Mutations in a minibinder against a bacterial DUF3630 family protein

The target is a bacterial protein of the DUF3630 family, or possibly one domain of it, with this sequence: MISLDFLHGKITYDEFSSLQNLSAEHQLQNLKEDMLQVEYPSGFLLDVGWYPSFDIEGCFQVKIIKDFDWDSPTLSLTSKSIESICSLLDLAQNKINEELKKQNNR

Its binding site spans several strands, the adjoining loops and the side of a helix. The starting design is an 87-residue helical minibinder: LSFQALKNIYEDIKEMYEDIKNKDIKTESMKEFAIFQLKELIAQDEVIIEALEKSKERNSPETQQLIKELEELKKQMKELLEEVENL

Co-folded model of the target and the binder:
Amino acid sequence: MISLDFLHGKITYDEFSSLQNLSAEHQLQNLKEDMLQVEYPSGFLLDVGWYPSFDIEGCFQVKIIKDFDWDSPTLSLTSKSIESICSLLDLAQNKINEELKKQNNR
Amino acid sequence: LSFQALKNIYEDIKEMYEDIKNKDIKTESMKEFAIFQLKELIAQDEVIIEALEKSKERNSPETQQLIKELEELKKQMKELLEEVENL
């Protein structure tokens, strides 16, 4: 199990944390778009998925989506390793927190 | 994030860059995906540089060296992106 305890948002969908510490080729049938979704205030959403779905040449993407604007993500980061994705999630959460601070307080 | 975590992300970017550089791109679909990946990696490189520049350890020799390596990798990725776009 992958720990997501560092995330402060509300996890609304999670097929990511159950991924095994295995190479992509050994679990490829589980690597698809929209594997993890985490809700934050003010319409921010963190999304993790594998793109293209079920494709060995693909990679994980971490996206910050604002107000359902999937065509223009606020941030999009990529990695092939689960360990790096957790670090990228932390970076993305910090970015969301910076944006929330600007909106709520000066 | 710790310096080591940021360095690990750099190594991942570098590995993905090397994989693209060494790929024999034969189809339009492969070309389009390589372009997509390179643009994503370039943006990610910039995110890591920003994180290092904002860190409390930004003036350490190790941090400055990693920033330098990220800038060089970014340059290499931009050059490869241009090459792939012209295939």
């Amino acid at each position: 199990m992958i720990s997501l305890d560092f995330l402060h948002g509300k996890i609304t969908y999670d097929e990511f944390s159950s991924l095994q510490n295995l190479s992509a080729e050994h679990q490829l049938q589980n690597l698809k778009e929209d594997m993890l979704q985490v809700e934050y205030p003010s319409g921010f959403l963190l999304d993790v998925g594998w793109y293209p779905s079920f494709d060995i040449e693909g990679c994980f993407q971490v996206k910050i989506i604002k107000d359902f604007d999937w065509d223009s993500p606020t941030l999009s980061l990529t990695s092939k390793s689960i360990e790096s994705i957790c670090s990228l999630l932390d970076l993305a959460q910090n970015k969301i927190n910076e944006e929330l601070k600007k909106q709520n307080n000066r | 994030l710790s310096f080591q975590a940021l360095k690990n992300i750099y190594e991942d970017i570098k590995e993905m860059y090397e994989d693209i550089k060494n790929k024999d791109i034969k189809t339009e679909s492969m070309k389009e995906f390589a372009i997509f990946q390179l643009k994503e990696l370039i943006a990610q490189d910039e995110v890591i540089i920003e994180a290092l520049e904002k860190s409390k350890e930004r003036n350490s020799p190790e941090t400055q060296q990693l920033i330098k390596e990220l800038e060089e990798l970014k340059k290499q990725m931009k050059e490869l992106l241009e090459e792939v776009e012209n295939l």

All structures and binding effects described here are inferred by computation, and none is an experimental observation.

At the start, binder L1 and I9 rest against the target helix, near S87, L88 and L91. Further along the binder's first helix, D12, M16 and D19 meet target T78 to K80. On its second helix, F33 lies against target Y51, while E40 and Q44 reach the target strand from S76 to T78. Each candidate is compared with the template, the best design up to that point.

Candidate 1 changes M to Q at position 16, in the first helix, and is predicted to be neutral. The methionine lies across target T78, S79 and K80. Glutamine keeps the S79 contact and forms a hydrogen bond to the T78 backbone. Elsewhere, binder D12 settles against target S79 and S84, but binder L1 leaves target S87 and binder D19 loses its salt bridge to target K80. The gains and losses may cancel, and M16 stays.

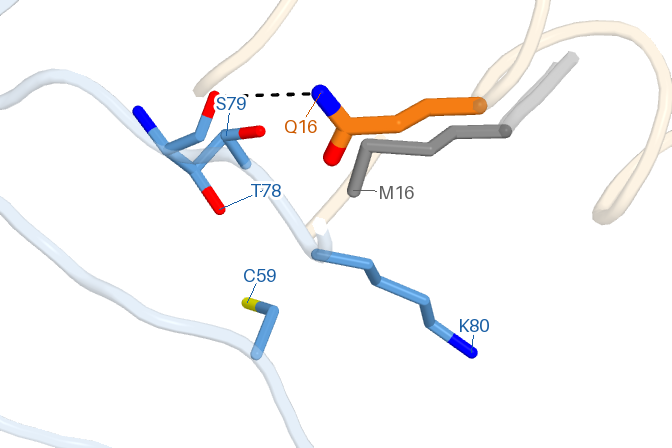
M to Q at position 16, with the old side chain in gray, the new one in orange and target C59, T78, S79 and K80 in blue. Here and below, any dashes link polar atoms that lie close in one sampled model; the discussion ignores those that don't recur across predictions.

Candidate 2, Q to I at position 44 in the second helix, scores below the template. The glutamine rests on target L77 and hydrogen bonds to the T78 backbone, whereas the mutant has no reliable modelled placement. Isoleucine cannot make that bond, and its branch close to the backbone may fit poorly against the strand. The template is unchanged.

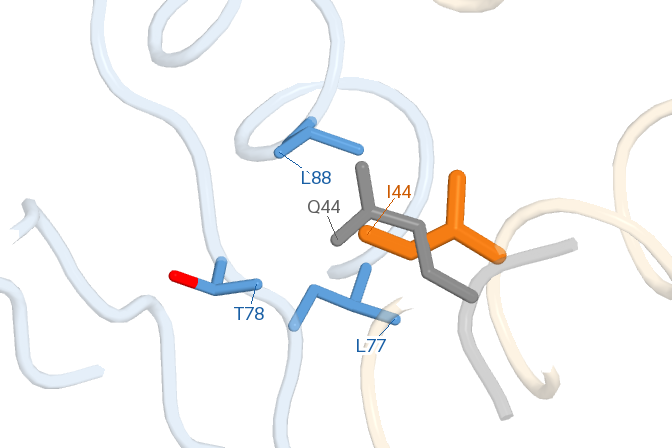
Q to I at position 44, beside target L77, T78 and L88.

In candidate 3, E to D at position 40 scores level with the template. The glutamate hydrogen bonds to target S76, while the shorter aspartate bonds to Q61 and leans on T78. Binder L6 also gains contact with target L91, though binder E50 comes close to the similarly charged target E98. This polar patch appears to accept either acid, and the template keeps E40.

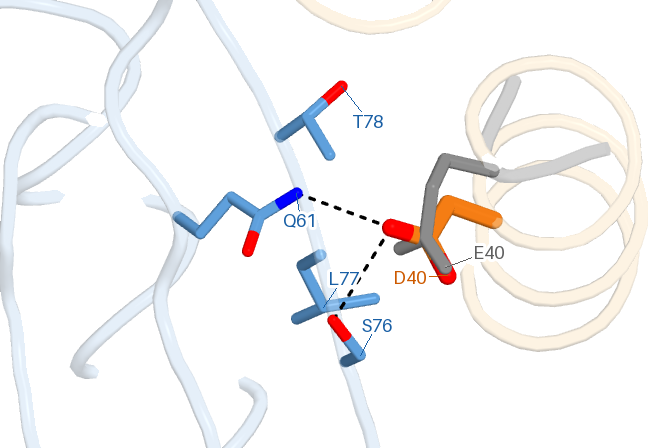
E to D at position 40, with target Q61, S76, L77 and T78.

Candidate 4 combines L to Y at position 1, F to R at position 36 and E to Y at position 40. The set is predicted to be deleterious and is dropped. In the template, binder L1 covers target S87, D90 and L91, binder F36 grazes target Q61, and binder E40 bonds to target S76. The mutant complex is uncertain. Two bulky rings and a new positive charge could each interfere, and their effects cannot be separated.

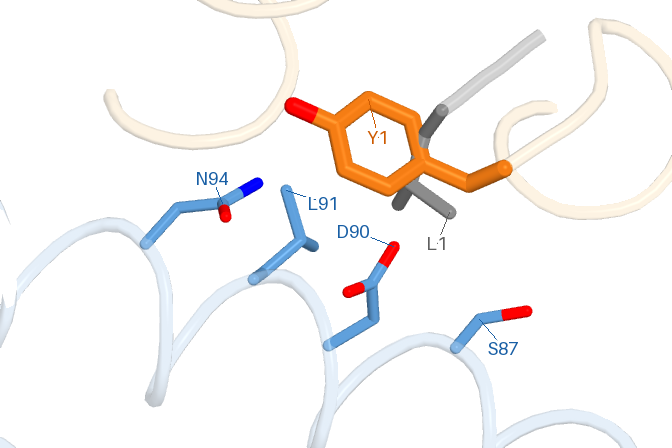
L to Y at position 1, near target S87, D90, L91 and N94.

Candidate 5 changes I to Y at position 9 and scores far below the template. The isoleucine, in the binder's first helix, nestles against target S87 and L88. With tyrosine, no dependable binding arrangement emerges. A large ring with a polar tip is probably too much for this space, and I9 is retained.

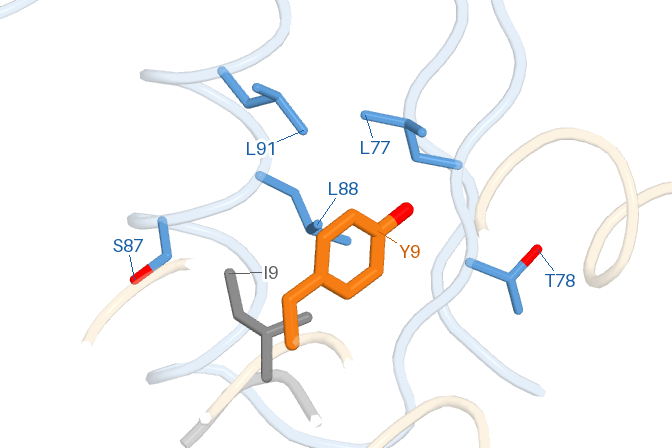
I to Y at position 9, among target L77, T78, S87, L88 and L91.

Candidate 6, Q to A at position 44, scores far above the template. Alanine gives up the hydrogen bond to the target T78 backbone and only brushes L77 and L88. However, binder I9 now reaches target S84, and binder E40 presses against target Q61 and S76. A small side chain may let the surrounding surfaces sit closer, which would also account for the isoleucine result. This candidate becomes the template.

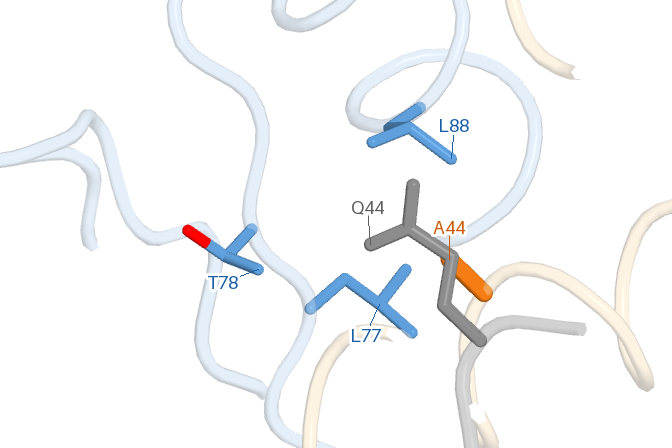
Q to A at position 44, beside target L77, T78 and L88.

For candidate 7, M to A at position 16 is predicted to be strongly deleterious. In the current template the methionine contacts target C59, S79 and K80, and the alanine mutant cannot be placed with confidence. A methyl group probably leaves a gap that methionine, or the similarly long glutamine, can span. The mutation is discarded.

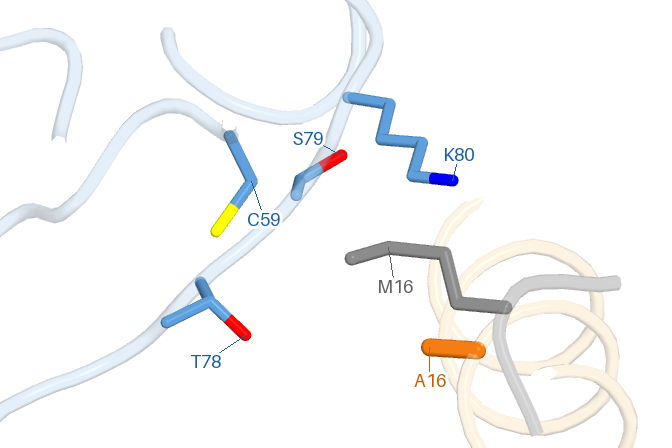
M to A at position 16, with target C59, T78, S79 and K80.

Candidate 8 carries D to S at position 12, A to M at position 51 and K to R at position 54. It scores far below the template and is set aside. Beforehand, binder D12 hydrogen bonds to target S81 and S84, binder A51 skims target L91, and binder K54 forms a salt bridge with target E98. The new contacts are unresolved. Losing the aspartate is one plausible cause, but the two larger side chains may contribute.

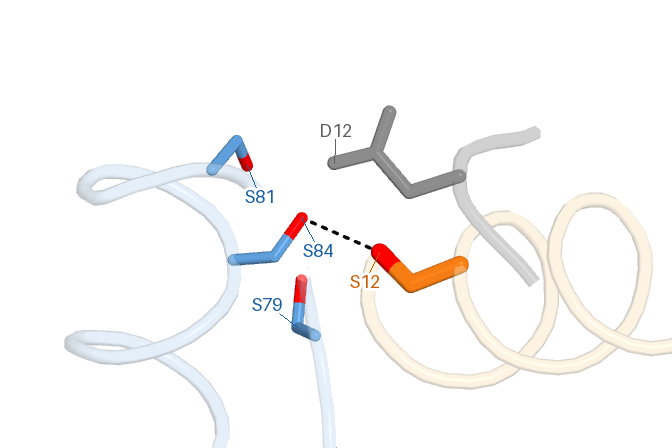
D to S at position 12, near target S79, S81 and S84.

Candidate 9 changes F to H at position 33, in the second helix, with a neutral predicted effect. Phenylalanine lies on target Y51 and P52, while histidine makes only a glancing contact with E57. The contacts do not explain why losing that packing costs so little. F33 remains in the template.

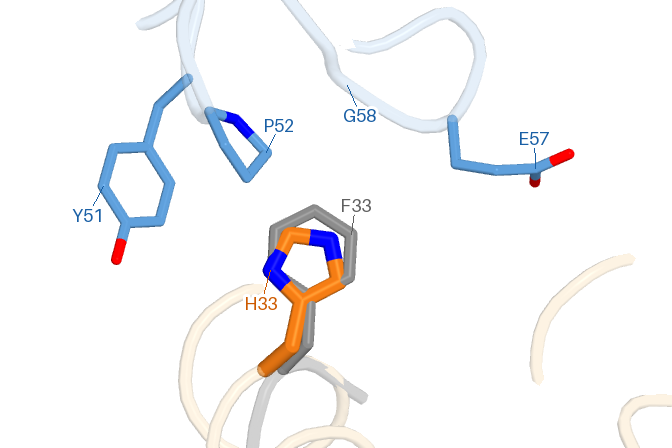
F to H at position 33, with target Y51, P52, E57 and G58.

Candidate 10, D to N at position 12, scores far below the template. The aspartate hydrogen bonds to target S81 and S84, where a loop leads into the target helix, and the asparagine mutant has no trustworthy bound model. The two side chains are nearly the same size, so the likely difference is chemical: a charged carboxylate accepts hydrogen bonds from serine hydroxyls through both oxygens, while an amide has just one. D12 is kept.

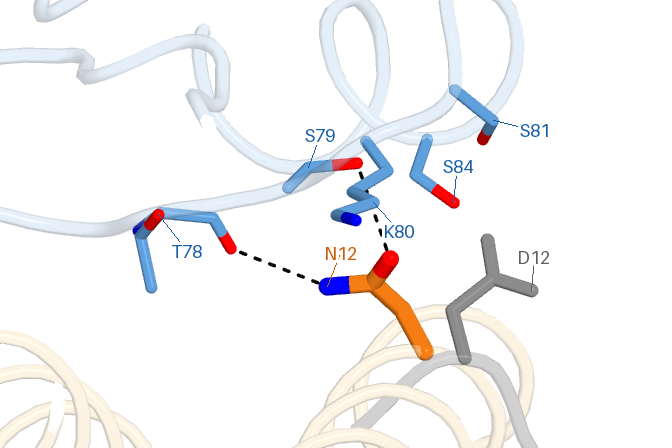
D to N at position 12, near target T78, S79, K80, S81 and S84.

In candidate 11, F to M at position 36 is predicted to be strongly beneficial. The phenylalanine, in the second helix, contacts target Y51 and Q61, and methionine keeps only Y51, so the contacts alone do not account for the gain. A slimmer, flexible side chain may fit this surface with less strain than a rigid ring. M36 joins A44 in the template.

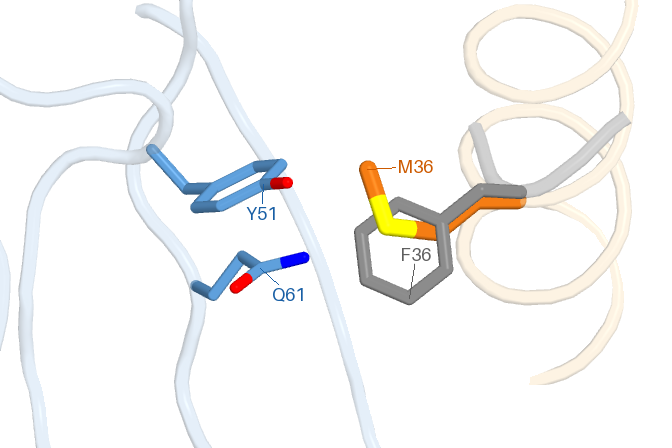
F to M at position 36, beside target Y51 and Q61.

Candidate 12 changes F to K at position 33 and scores below the template. Lysine trades the ring's contacts with target Y51 and P52 for a hydrogen bond to the E57 backbone, and binder D19 gains a salt bridge to target K80. These polar additions apparently do not compensate. Since histidine is tolerated, a flat ring may suit this position better than a long charged chain. F33 stays.

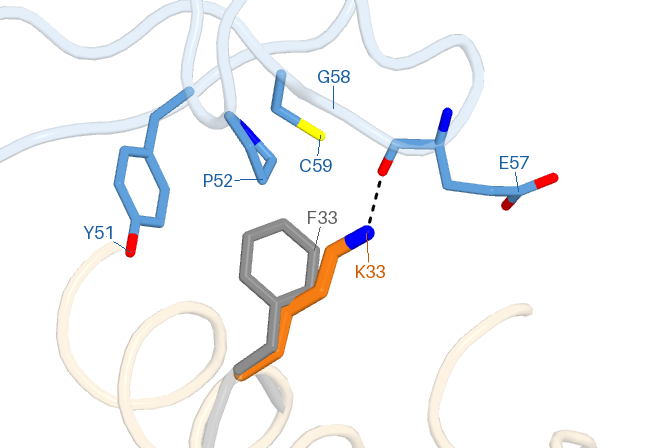
F to K at position 33, with target Y51, P52, E57, G58 and C59.

Candidate 13 brings together I to V at position 9, L to R at position 41 and K to H at position 54. The predicted effect is strongly deleterious, and none is kept. In the template, binder I9 contacts target S84, S87 and L88, binder L41 covers target T78, and binder K54 pairs with target E98. The mutant's placement is uncertain. Thinner packing, a partly buried charge or a lost salt bridge could each be responsible.

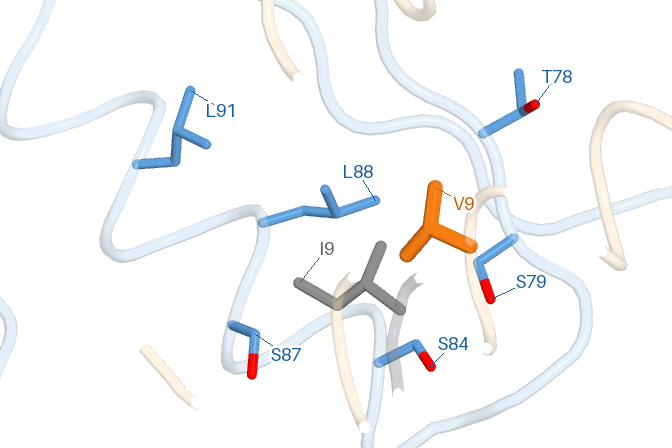
I to V at position 9, among target T78, S79, S84, S87, L88 and L91.

Candidate 14 has L to M at position 1, N to E at position 8 and E to L at position 40. It scores far below the template, which stands. Binder L1 ordinarily lies on target S87, D90 and L91, binder N8 brushes target E83 and S84, and binder E40 hydrogen bonds to target Q61 and S76. The mutant gives no reliable complex. Leucine cannot make those bonds, and the new glutamate may repel target E83, but neither effect is isolated.

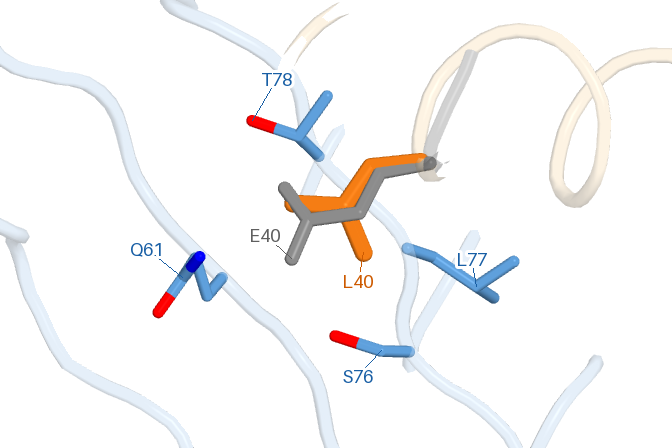
E to L at position 40, overlaid on the template's pose, with target Q61, S76, L77 and T78.

Candidate 15, M to Y at position 16, is predicted to be strongly deleterious. Tyrosine touches the same target residues as methionine: C59, S79 and K80. Meanwhile, binder L6 gains target L91 and binder M36 loses target Y51. These shifts do not readily explain so large a drop, though the ring may tilt the binder away from Y51. The template keeps M16.

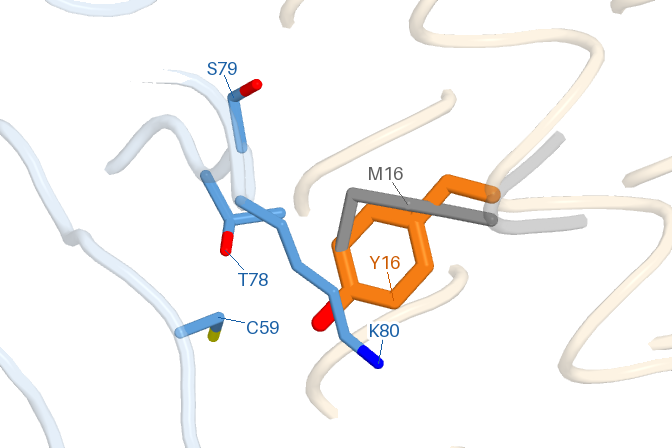
M to Y at position 16, with target C59, T78, S79 and K80.

Candidate 16 combines I to A at position 13, E to D at position 40 and I to V at position 48. It scores above the template and replaces it. Position 13 has no lasting target contact in either form, position 48 still grazes target L91, and the aspartate preserves the hydrogen bonds to target Q61 and S76. Binder M36 now meets target Q61, and binder A44 sits firmly on target L77 and L88. Three smaller side chains may allow a closer fit. The gain belongs to the set, as the aspartate alone is neutral in the starting design.

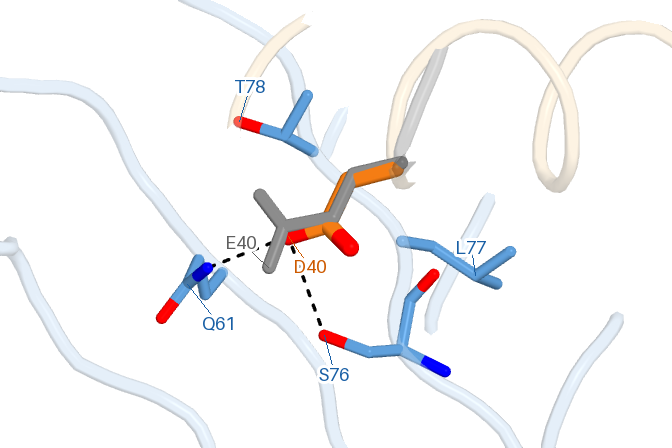
E to D at position 40, beside target Q61, S76, L77 and T78.

Candidate 17 carries A to H at position 5, I to Q at position 9 and V to W at position 47. It scores far below the template and is not adopted. In the template, binder A5 skims target S87, binder I9 contacts target S84, S87 and L88, and binder V47 rests on target L91. The new side chains cannot be confidently located. Added bulk or polarity against the target helix is a plausible cause, with no single mutation implicated.

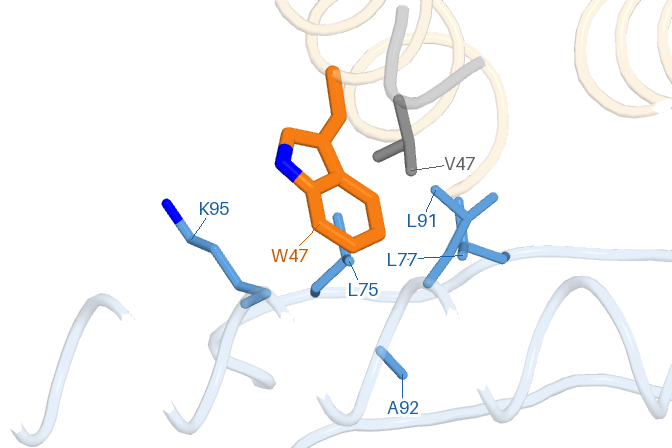
V to W at position 47, near target L75, L77, L91, A92 and K95.

The best design overall is candidate 16, which scores far above the start and has a confidently predicted interface. Its mutated residues are A13, M36, D40, A44 and V48, and its sequence is: LSFQALKNIYEDAKEMYEDIKNKDIKTESMKEFAIMQLKDLIAADEVVIEALEKSKERNSPETQQLIKELEELKKQMKELLEEVENL

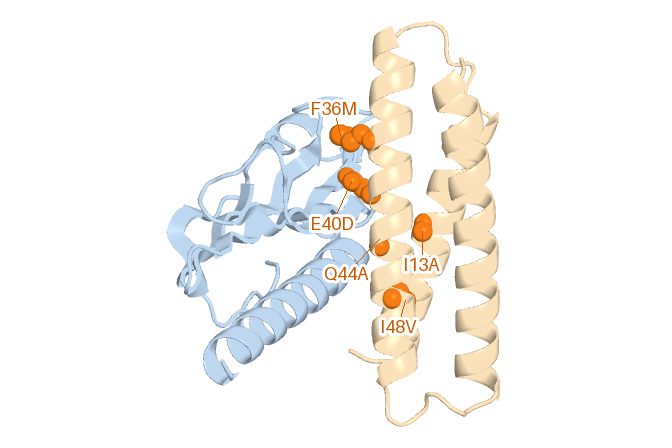
The whole final complex, with the target in pale blue, the binder in pale orange and side chains that differ from the start as orange spheres.

Against this target, the predictions favor a close-fitting nonpolar patch over target L77, L88 and L91. The binder supplies it with a small alanine at position 44, isoleucine at position 9, and L1, L6 and V47 alongside. Slender, flexible side chains are favored at binder position 16, against target C59, S79 and K80, and at position 36, near target Y51 and Q61. Methionine serves at both. A ring is preferred at binder position 33.

The favored polar anchors are aspartate at binder position 12, facing target S81 and S84, and either acid at position 40, facing target Q61 and S76. In the final model, binder E15, K23, E50 and K54 also form salt bridges with target K80, E57, K95 and E98 respectively, although none is tested alone.

The clearest predicted liabilities in the binder are tyrosine at position 9 or 16, alanine at 16, asparagine at 12, lysine at 33, phenylalanine at 36, and glutamine or isoleucine at 44. Replacing the acid at position 40 also looks unfavorable, but that evidence comes only from combined mutations. Overall, the predictions favor matching each side chain to its available space, even at the cost of a hydrogen bond or a contact.